Q: A lone histidine stands out in the binding site of this target, a bacterial DUF488 domain-containing protein.

The target sequence is: MPANQHPIVYTIGHGTKDFHAIAAVLDNYRIATLIDVRSRPYSRHAPDFRRETLSPLARTAGFGYRWFGNTLGGLDETPHPASFLASITQVISLARTAPVALLCAEGEPTGCHRSTLLAPRLEDMGARVVHILPDGSARPHQPTLGF

The starting minibinder is: QLSEAMVRRERELFERVKAVVAEYDRQGREPTDEDADAIADEVDREYEAEFGDVEGARARRRRRRAAQ

Backbone model:
Amino acid sequence: MPANQHPIVYTIGHGTKDFHAIAAVLDNYRIATLIDVRSRPYSRHAPDFRRETLSPLARTAGFGYRWFGNTLGGLDETPHPASFLASITQVISLARTAPVALLCAEGEPTGCHRSTLLAPRLEDMGARVVHILPDGSARPHQPTLGF
Amino acid sequence: QLSEAMVRRERELFERVKAVVAEYDRQGREPTDEDADAIADEVDREYEAEFGDVEGARARRRRRRAAQ
């Protein structure tokens, strides 16, 4: 497939879903790679999504898996700007050949760093960001439907 | 029928992956990225032996990833 001029970057939050449920949603949007942007992917409340479990699960299922929580995470620490931009650039590069999904903990995109931090920078750099909602539907970060 | 069997098998394989990771945890170890790949490769060989000529969700995902 030729590279997409406006690559699509999806976002998804795992919320209370298990990995099987998330994988089904990723399939609906033809996601090739899960990019984990959680700074602390260690919660016992979401055992499938602890990084040590999620990485082999995603790989076994046939998805790519990358952890970018050290540069694209939502904690108060500000990453070095060059590292942040390099990671954003790599997200866009991956998305040019097949869709990717940024993984957050929260199901709802409103107020999450995927919406307040990552989506604006991705769109400034030419990607189109689409948020997957808890019900499995998707909405553009800057919807065109009558704001 | 066959699609349902592949889905059930995939769920079983996910449970095996989680059991392997739990063993690392009991030993006080974390799997490395290389360990994660090895677990996936072993499971891939089992899945391929059972369903190698039949396209399922895993095969479609792998093809999408290969484009990157």

How do the two meet?

A: The binder's first helix runs from that histidine, target H20, across target L57 and P56. Its second helix meets target R59, and its arginine-rich third reaches target D27 and the loop around G62. These structures and all effects on binding are a model's predictions, presumably reasonable guesses but not measurements.

Q: The first mutant has V21I and A36S. Binder V21 rests against target E52 and T53, and binder A36 against target P56 and R59. Is binding gained or reduced?

A: Greatly reduced, in the prediction, so the parent sequence, meaning the best design so far, stays. No reliable binding arrangement emerges. A larger or more polar side chain may fit these spots poorly, but either replacement could be responsible.

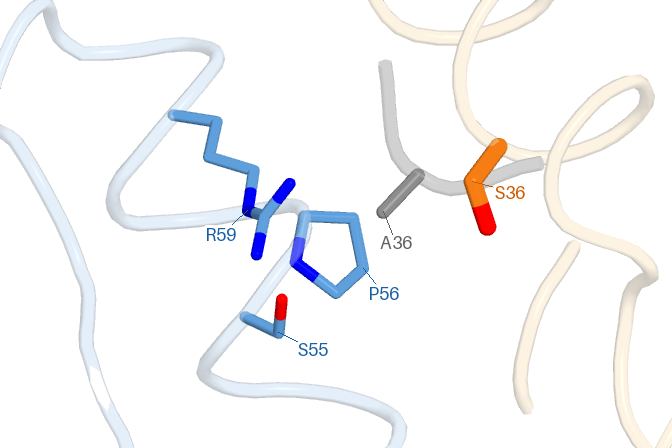
A36S laid onto the parent's pose near target S55, P56 and R59, with the old side chain gray, the new one orange and target residues blue. The close-ups each come from a single predicted structure, whose polar contacts are dashed; the text follows the consensus of the predictions, so the two can differ.

Q: Binder V17 touches target P56, L57 and T60, and binder I39 shares that proline. Is V17Y with I39L an upgrade?

A: No, a large predicted downgrade. The binder cannot be placed with confidence. Tyrosine is plausibly too bulky for valine's space, though leucine's different branching may also matter.

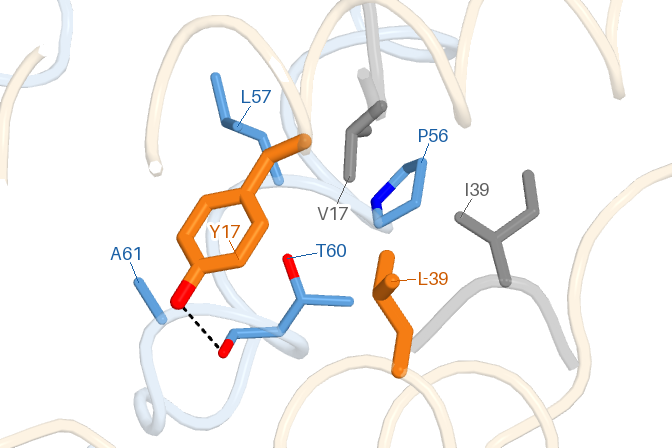
V17Y and I39L with target P56, L57, T60 and A61.

Q: Binder E10 has no steady partner, while binder R65 hydrogen-bonds to the backbone of target F63. State whether E10N with R65E is favourable or unfavourable for binding.

A: Strongly unfavourable, as modelled, leaving no trustworthy pose. Glutamate cannot donate arginine's hydrogen bond, which may be part of the cause.

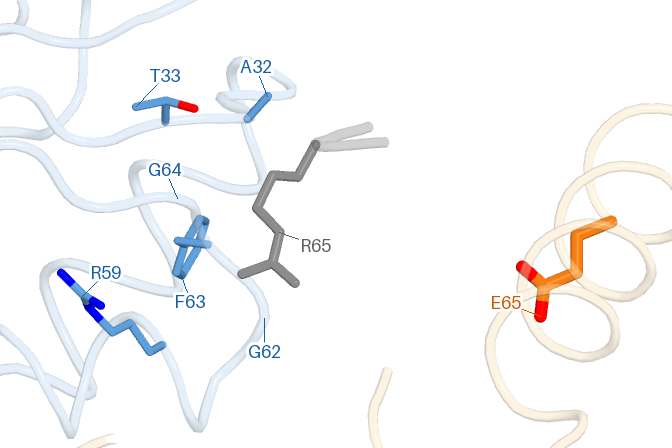
R65E laid onto the parent's pose near target G62, F63 and G64.

Q: Binder R64 forms a salt bridge with target D27 and hydrogen-bonds to the backbone of target R30 and I31. Binder A67 grazes target T97. Is binding gained or reduced with R64F and A67T?

A: Predicted binding is reduced. The pose shifts, the phenylalanine lies against target G64, and the threonine finds no lasting contact. Binder R61 also loses its bridge to target D27. The ring probably cannot make up for the lost polar bonds.

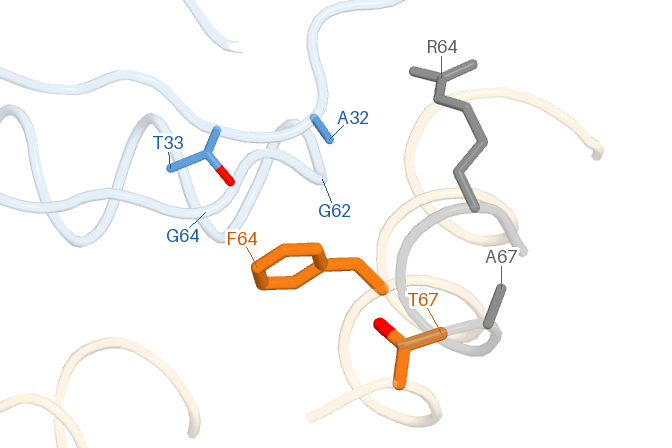
R64F and A67T near target A32, T33, G62 and G64, with the old binder laid onto the new pose.

Q: Binder R11 leans on target H20 and hydrogen-bonds to it. Is R11N an upgrade when paired with A67H, at the position grazing target T97?

A: No, a steep computed downgrade. Asparagine keeps a hydrogen bond but loses the packing, and the new histidine meets target A32. The binder shifts, and its R61 loses bonds to target D27 and A61. Arginine's long stem may help cover target H20, though its effect is not isolated.

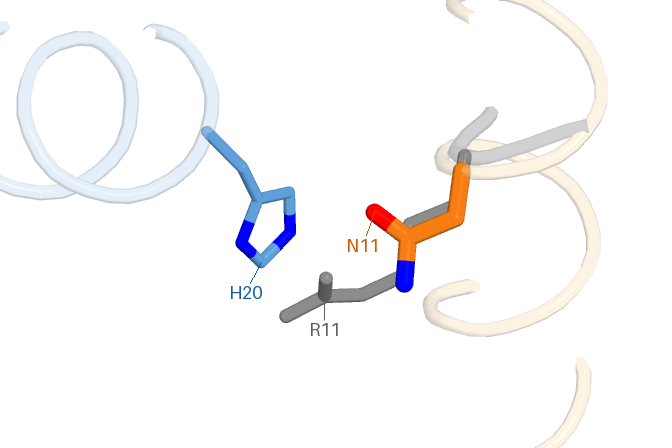
R11N beside target H20.

Q: Binder E30 sits near the like-charged target E52, and binder R65 bonds to the target's F63 backbone. Is E30D with R65S favourable or unfavourable?

A: Unfavourable, by prediction. Aspartate retains the charge conflict, serine makes no steady contact, and binder R61 and R64 lose some contacts as the pose moves. Serine is probably too short to reach the loop.

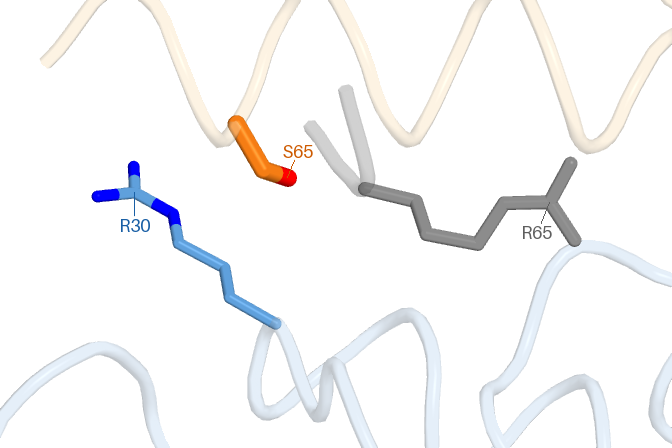
R65S with target R30, the old binder laid onto the new pose.

Q: Binder F14 nestles among target F19, H20, L57 and A61. Is binding gained or reduced with F14L plus E30R, next to target E52?

A: Sharply reduced, as computed. In a shifted pose, leucine misses target A61, and the new arginine approaches another like charge, target R51. Underfilling the hydrophobic patch and trading one repulsion for another could both contribute.

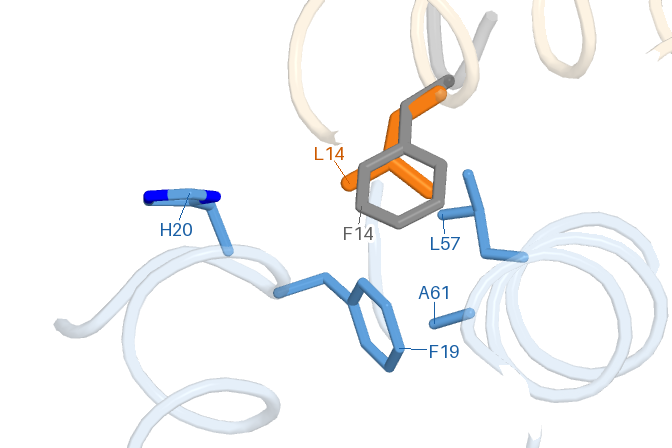
F14L among target F19, H20, L57 and A61.

Q: Binder K18 pairs with target D48 and touches target L57, while binder R65 holds the target's F63 backbone. Is K18E with R65H an upgrade?

A: No, a major downgrade is expected, and no dependable pose appears. Glutamate would turn an attraction to target D48 into a repulsion, and histidine lacks arginine's reach.

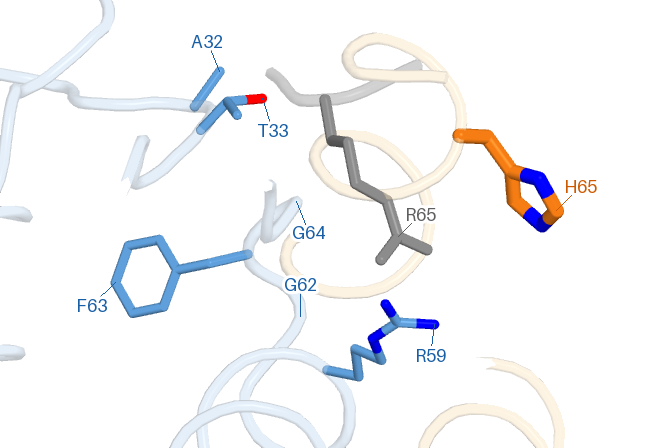
R65H laid onto the parent's pose near target G62, F63 and G64.

Q: Binder E10 lacks a stable contact, and binder V17 covers target P56, L57 and T60. State whether E10R with V17N is favourable or unfavourable.

A: Very unfavourable in the model, with the binder's placement uncertain. Burying a polar amide against proline and leucine is a likely cost, although the charge reversal could add to it.

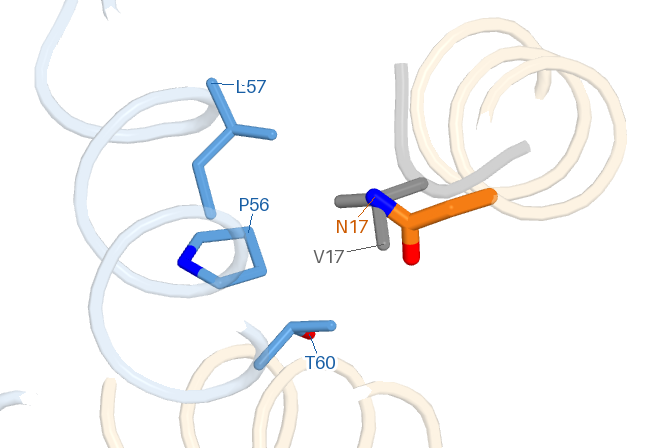
V17N laid onto the parent's pose against target P56, L57 and T60.

Q: Binder F14 fills the patch by target F19 and L57. Binder R61 bridges to target D27, bonds to the target's A61 backbone and lies along its G62 and F63. Is binding gained or reduced with F14S and R61K?

A: Heavily reduced, the prediction says, and no convincing complex forms. Serine would leave the patch largely bare, while lysine keeps arginine's charge but lacks its flat, branched hydrogen-bonding tip.

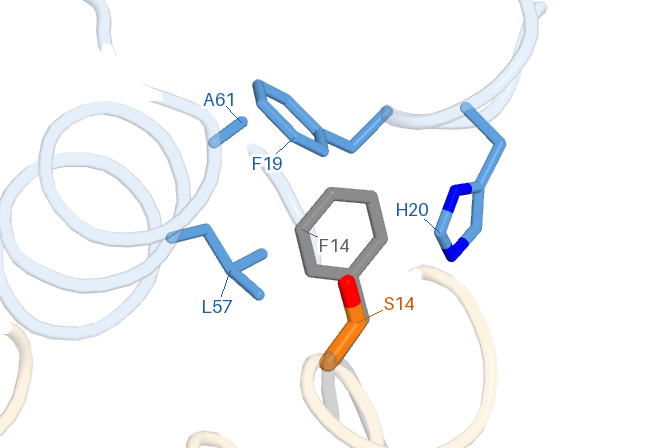
F14S with target F19, H20, L57 and A61.

Q: Binder R61 and R64 both pair with target D27 and bond to the target's backbone. Is R61N with R64A an upgrade?

A: No, a predicted downgrade. Asparagine only brushes target D27, and alanine has no steady partner. Losing both reach and positive charge beside that acid is the likely reason.

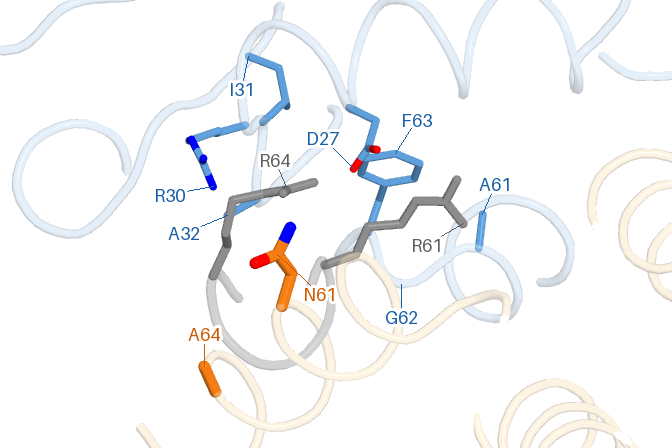
R61N and R64A near target D27, R30, I31, A61 and F63.

Q: Binder R11 holds target H20, and binder R64 holds target D27, R30 and I31. Is R11S with R64K favourable or unfavourable?

A: Unfavourable, as modelled. Serine hardly reaches target H20, lysine settles on target G62 and F63, and binder R61 loses its salt bridge too. Charge alone seems insufficient to preserve the arginine's contacts, though either replacement may explain the decline.

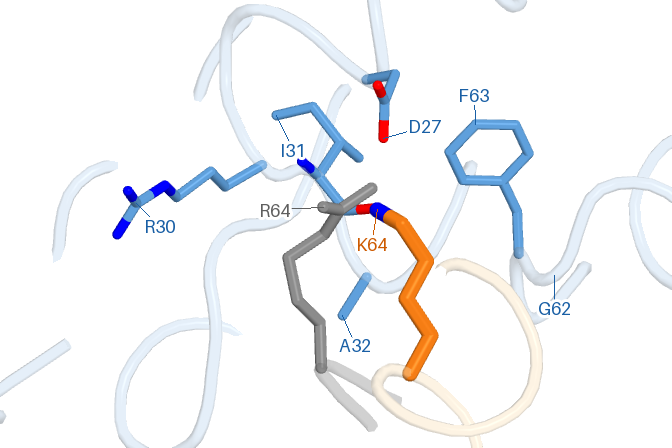
R64K near target D27, R30, I31, G62 and F63.

Q: Neither binder E10, in the first helix, nor binder E55, in the loop before the third, touches the target steadily. Is binding gained or reduced with E10T and E55G?

A: Gained, by prediction, and this mutant becomes the parent sequence. Threonine packs against target H20, while glycine makes no steady contact. The pose shifts, bringing binder R60 to target T60 and A61 and binder D37 against target R59. Binder R61 loses its bridge to target D27, so that bond appears dispensable. The threonine contact or a more flexible loop could explain the gain.

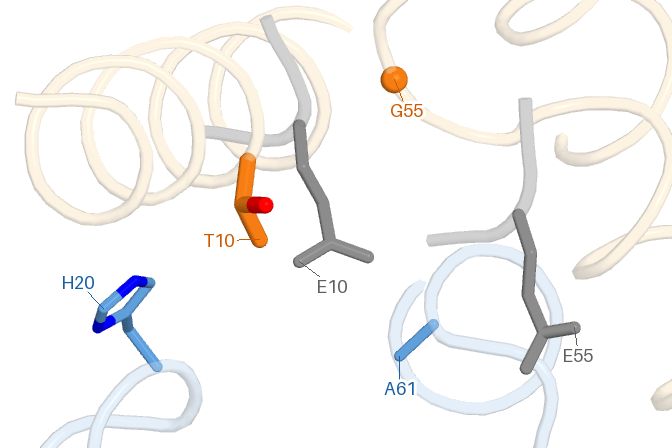
E10T and E55G with target H20 and A61.

Q: Binder F14 now touches target F19, H20, L57, T60 and A61, and binder D25 lies near the like-charged target E52. Is F14Y with D25E an upgrade?

A: No, more of a sidegrade in the prediction, so the parent sequence stays. Tyrosine keeps the ring's contacts except target T60. Glutamate reaches a salt bridge with target R50 but remains near target E52. The effects may be small, or may cancel.

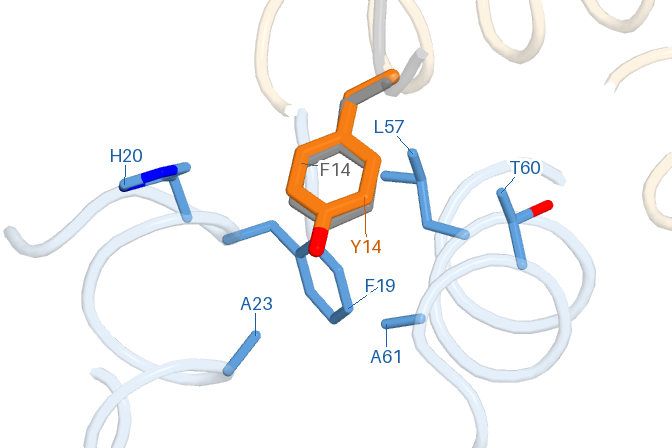
F14Y among target F19, H20, A23, L57, T60 and A61.

Q: Binder D44, in the second helix, only skims target T60. State whether D44A together with F14Y, in that same aromatic position, is favourable or unfavourable.

A: Favourable, as computed, and both replacements join the parent sequence. Tyrosine again covers target F19, H20, L57 and A61, and alanine still skims target T60. Binder R60 now bridges to target D27 and moves its backbone bond from target T60 to A61, which binder A57 also touches. Since the previous tyrosine mutant looks neutral, removing the aspartate may help the third helix settle, but neither replacement appears alone.

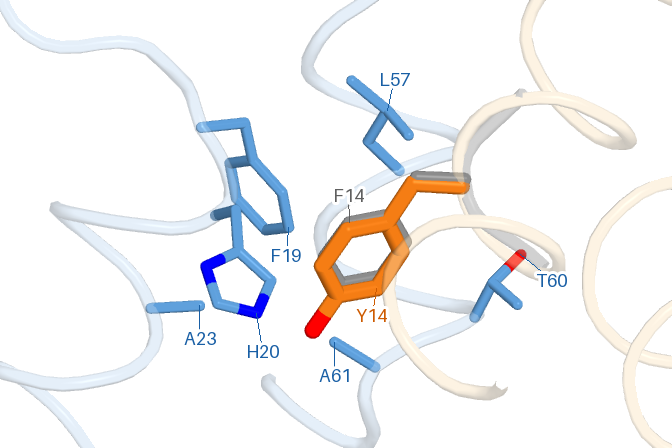
F14Y beside target F19, H20, A23, L57, T60 and A61.

Q: Binder V7 lightly touches target H20, and binder E30 lies against target E52 despite their shared charge. Is binding gained or reduced with V7D and E30T?

A: Reduced, in the model. Aspartate packs against target H20, while threonine removes the repulsion but scarcely meets target E52. The contacts do not clearly explain the loss.

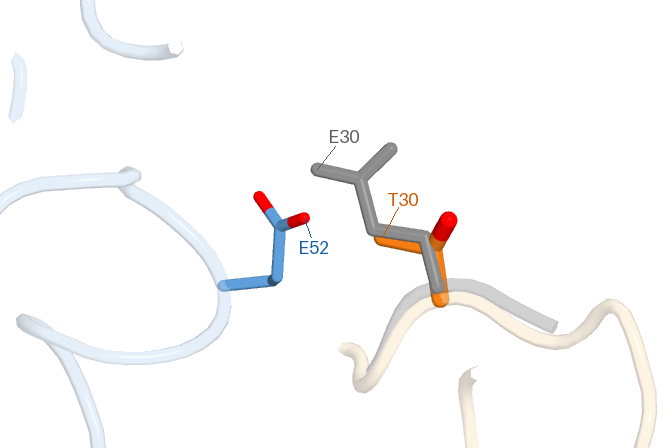
E30T beside target E52.

Q: Binder V17 sits on target P56, L57 and T60. Binder R64 now lies along target A32, F63 and G64 and bonds to the target's G62 backbone. Is V17S with R64S an upgrade?

A: No, a severe predicted downgrade, without a credible pose. The small polar serines probably give up both the central hydrophobic packing and the hold on the loop.

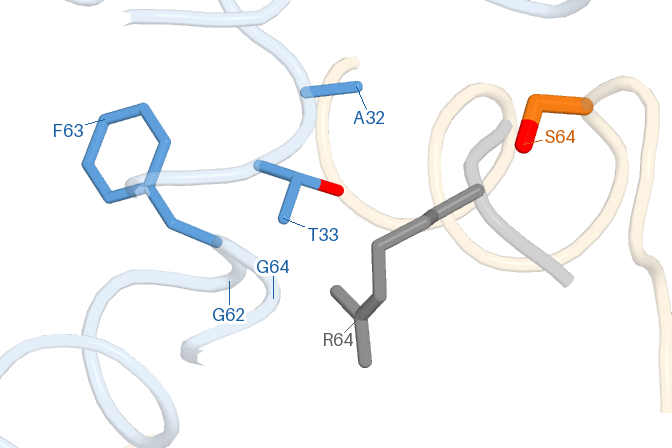
R64S laid onto the parent's pose near target A32, G62, F63 and G64.

Q: Binder V21 contacts target E52 and T53, and binder R61 now rests on target G62. Is V21Q with R61K favourable or unfavourable?

A: Highly unfavourable, by prediction. The binder has no well-defined placement. A long polar glutamine may not suit the compact valine's site, though the lysine could share the blame.

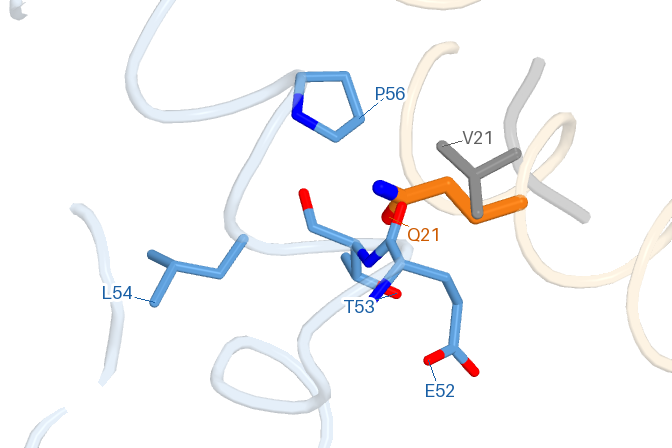
V21Q laid onto the parent's pose near target E52, T53, L54 and P56.

Q: Binder A57 touches target A61. Binder R60 bonds to target D27 and the A61 backbone while lying over target G62 and F63. Is binding gained or reduced with A57H and R60Q?

A: Reduced, as computed. Neither new side chain keeps a steady contact, and binder R64 slips off target G64. Neutral glutamine cannot form the salt bridge, and histidine may be too large for alanine's place.

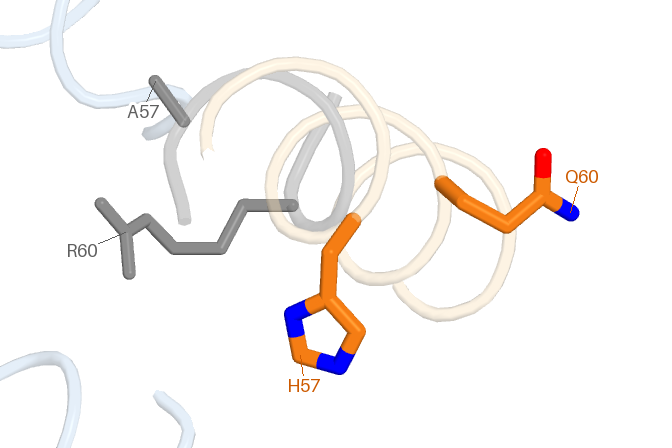
R60Q and A57H with the old binder laid onto the new pose and no target residue close enough to draw.

Q: Which design comes out best overall?

A: The one carrying E10T, F14Y, D44A and E55G. It is predicted to bind far better than the start, with a confidently modelled interface.

Its sequence is: QLSEAMVRRTRELYERVKAVVAEYDRQGREPTDEDADAIADEVAREYEAEFGDVGGARARRRRRRAAQ

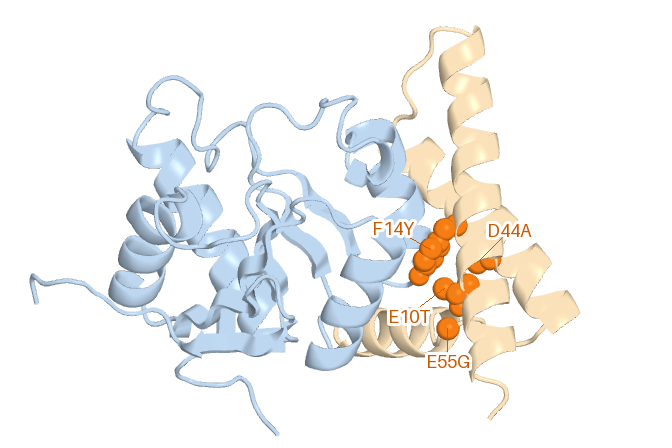
The whole final complex, with the target pale blue, the binder pale orange and side chains that differ from the start as orange spheres.

Q: What does this target want from a binder?

A: The predictions favour a hydrophobic face on the first helix: an aromatic ring at binder position 14 against target F19, H20, L57 and A61, and compact valines at 17 and 21 along the target helix from E52 to T60. Around that face, they favour binder T10 and R11 on target H20, a positive residue at binder 18 for target D48, and small residues at binder 36, 44, 55 and 57. Binder D33 and D37 pair with target R59, though no mutant tests them.

In the third helix, the predictions favour arginines, at binder 60, 61 and 64 in the best design, which between them reach target D27 and the loop from G62 to G64. Which arginine supplies the salt bridge can change with the pose.

Because the replacements come in pairs, each preference is an inference. The predictions argue against bulky or polar substitutes for the valines, shrinking the aromatic residue, placing an acid opposite target D48, and shortening the arginines that reach the target.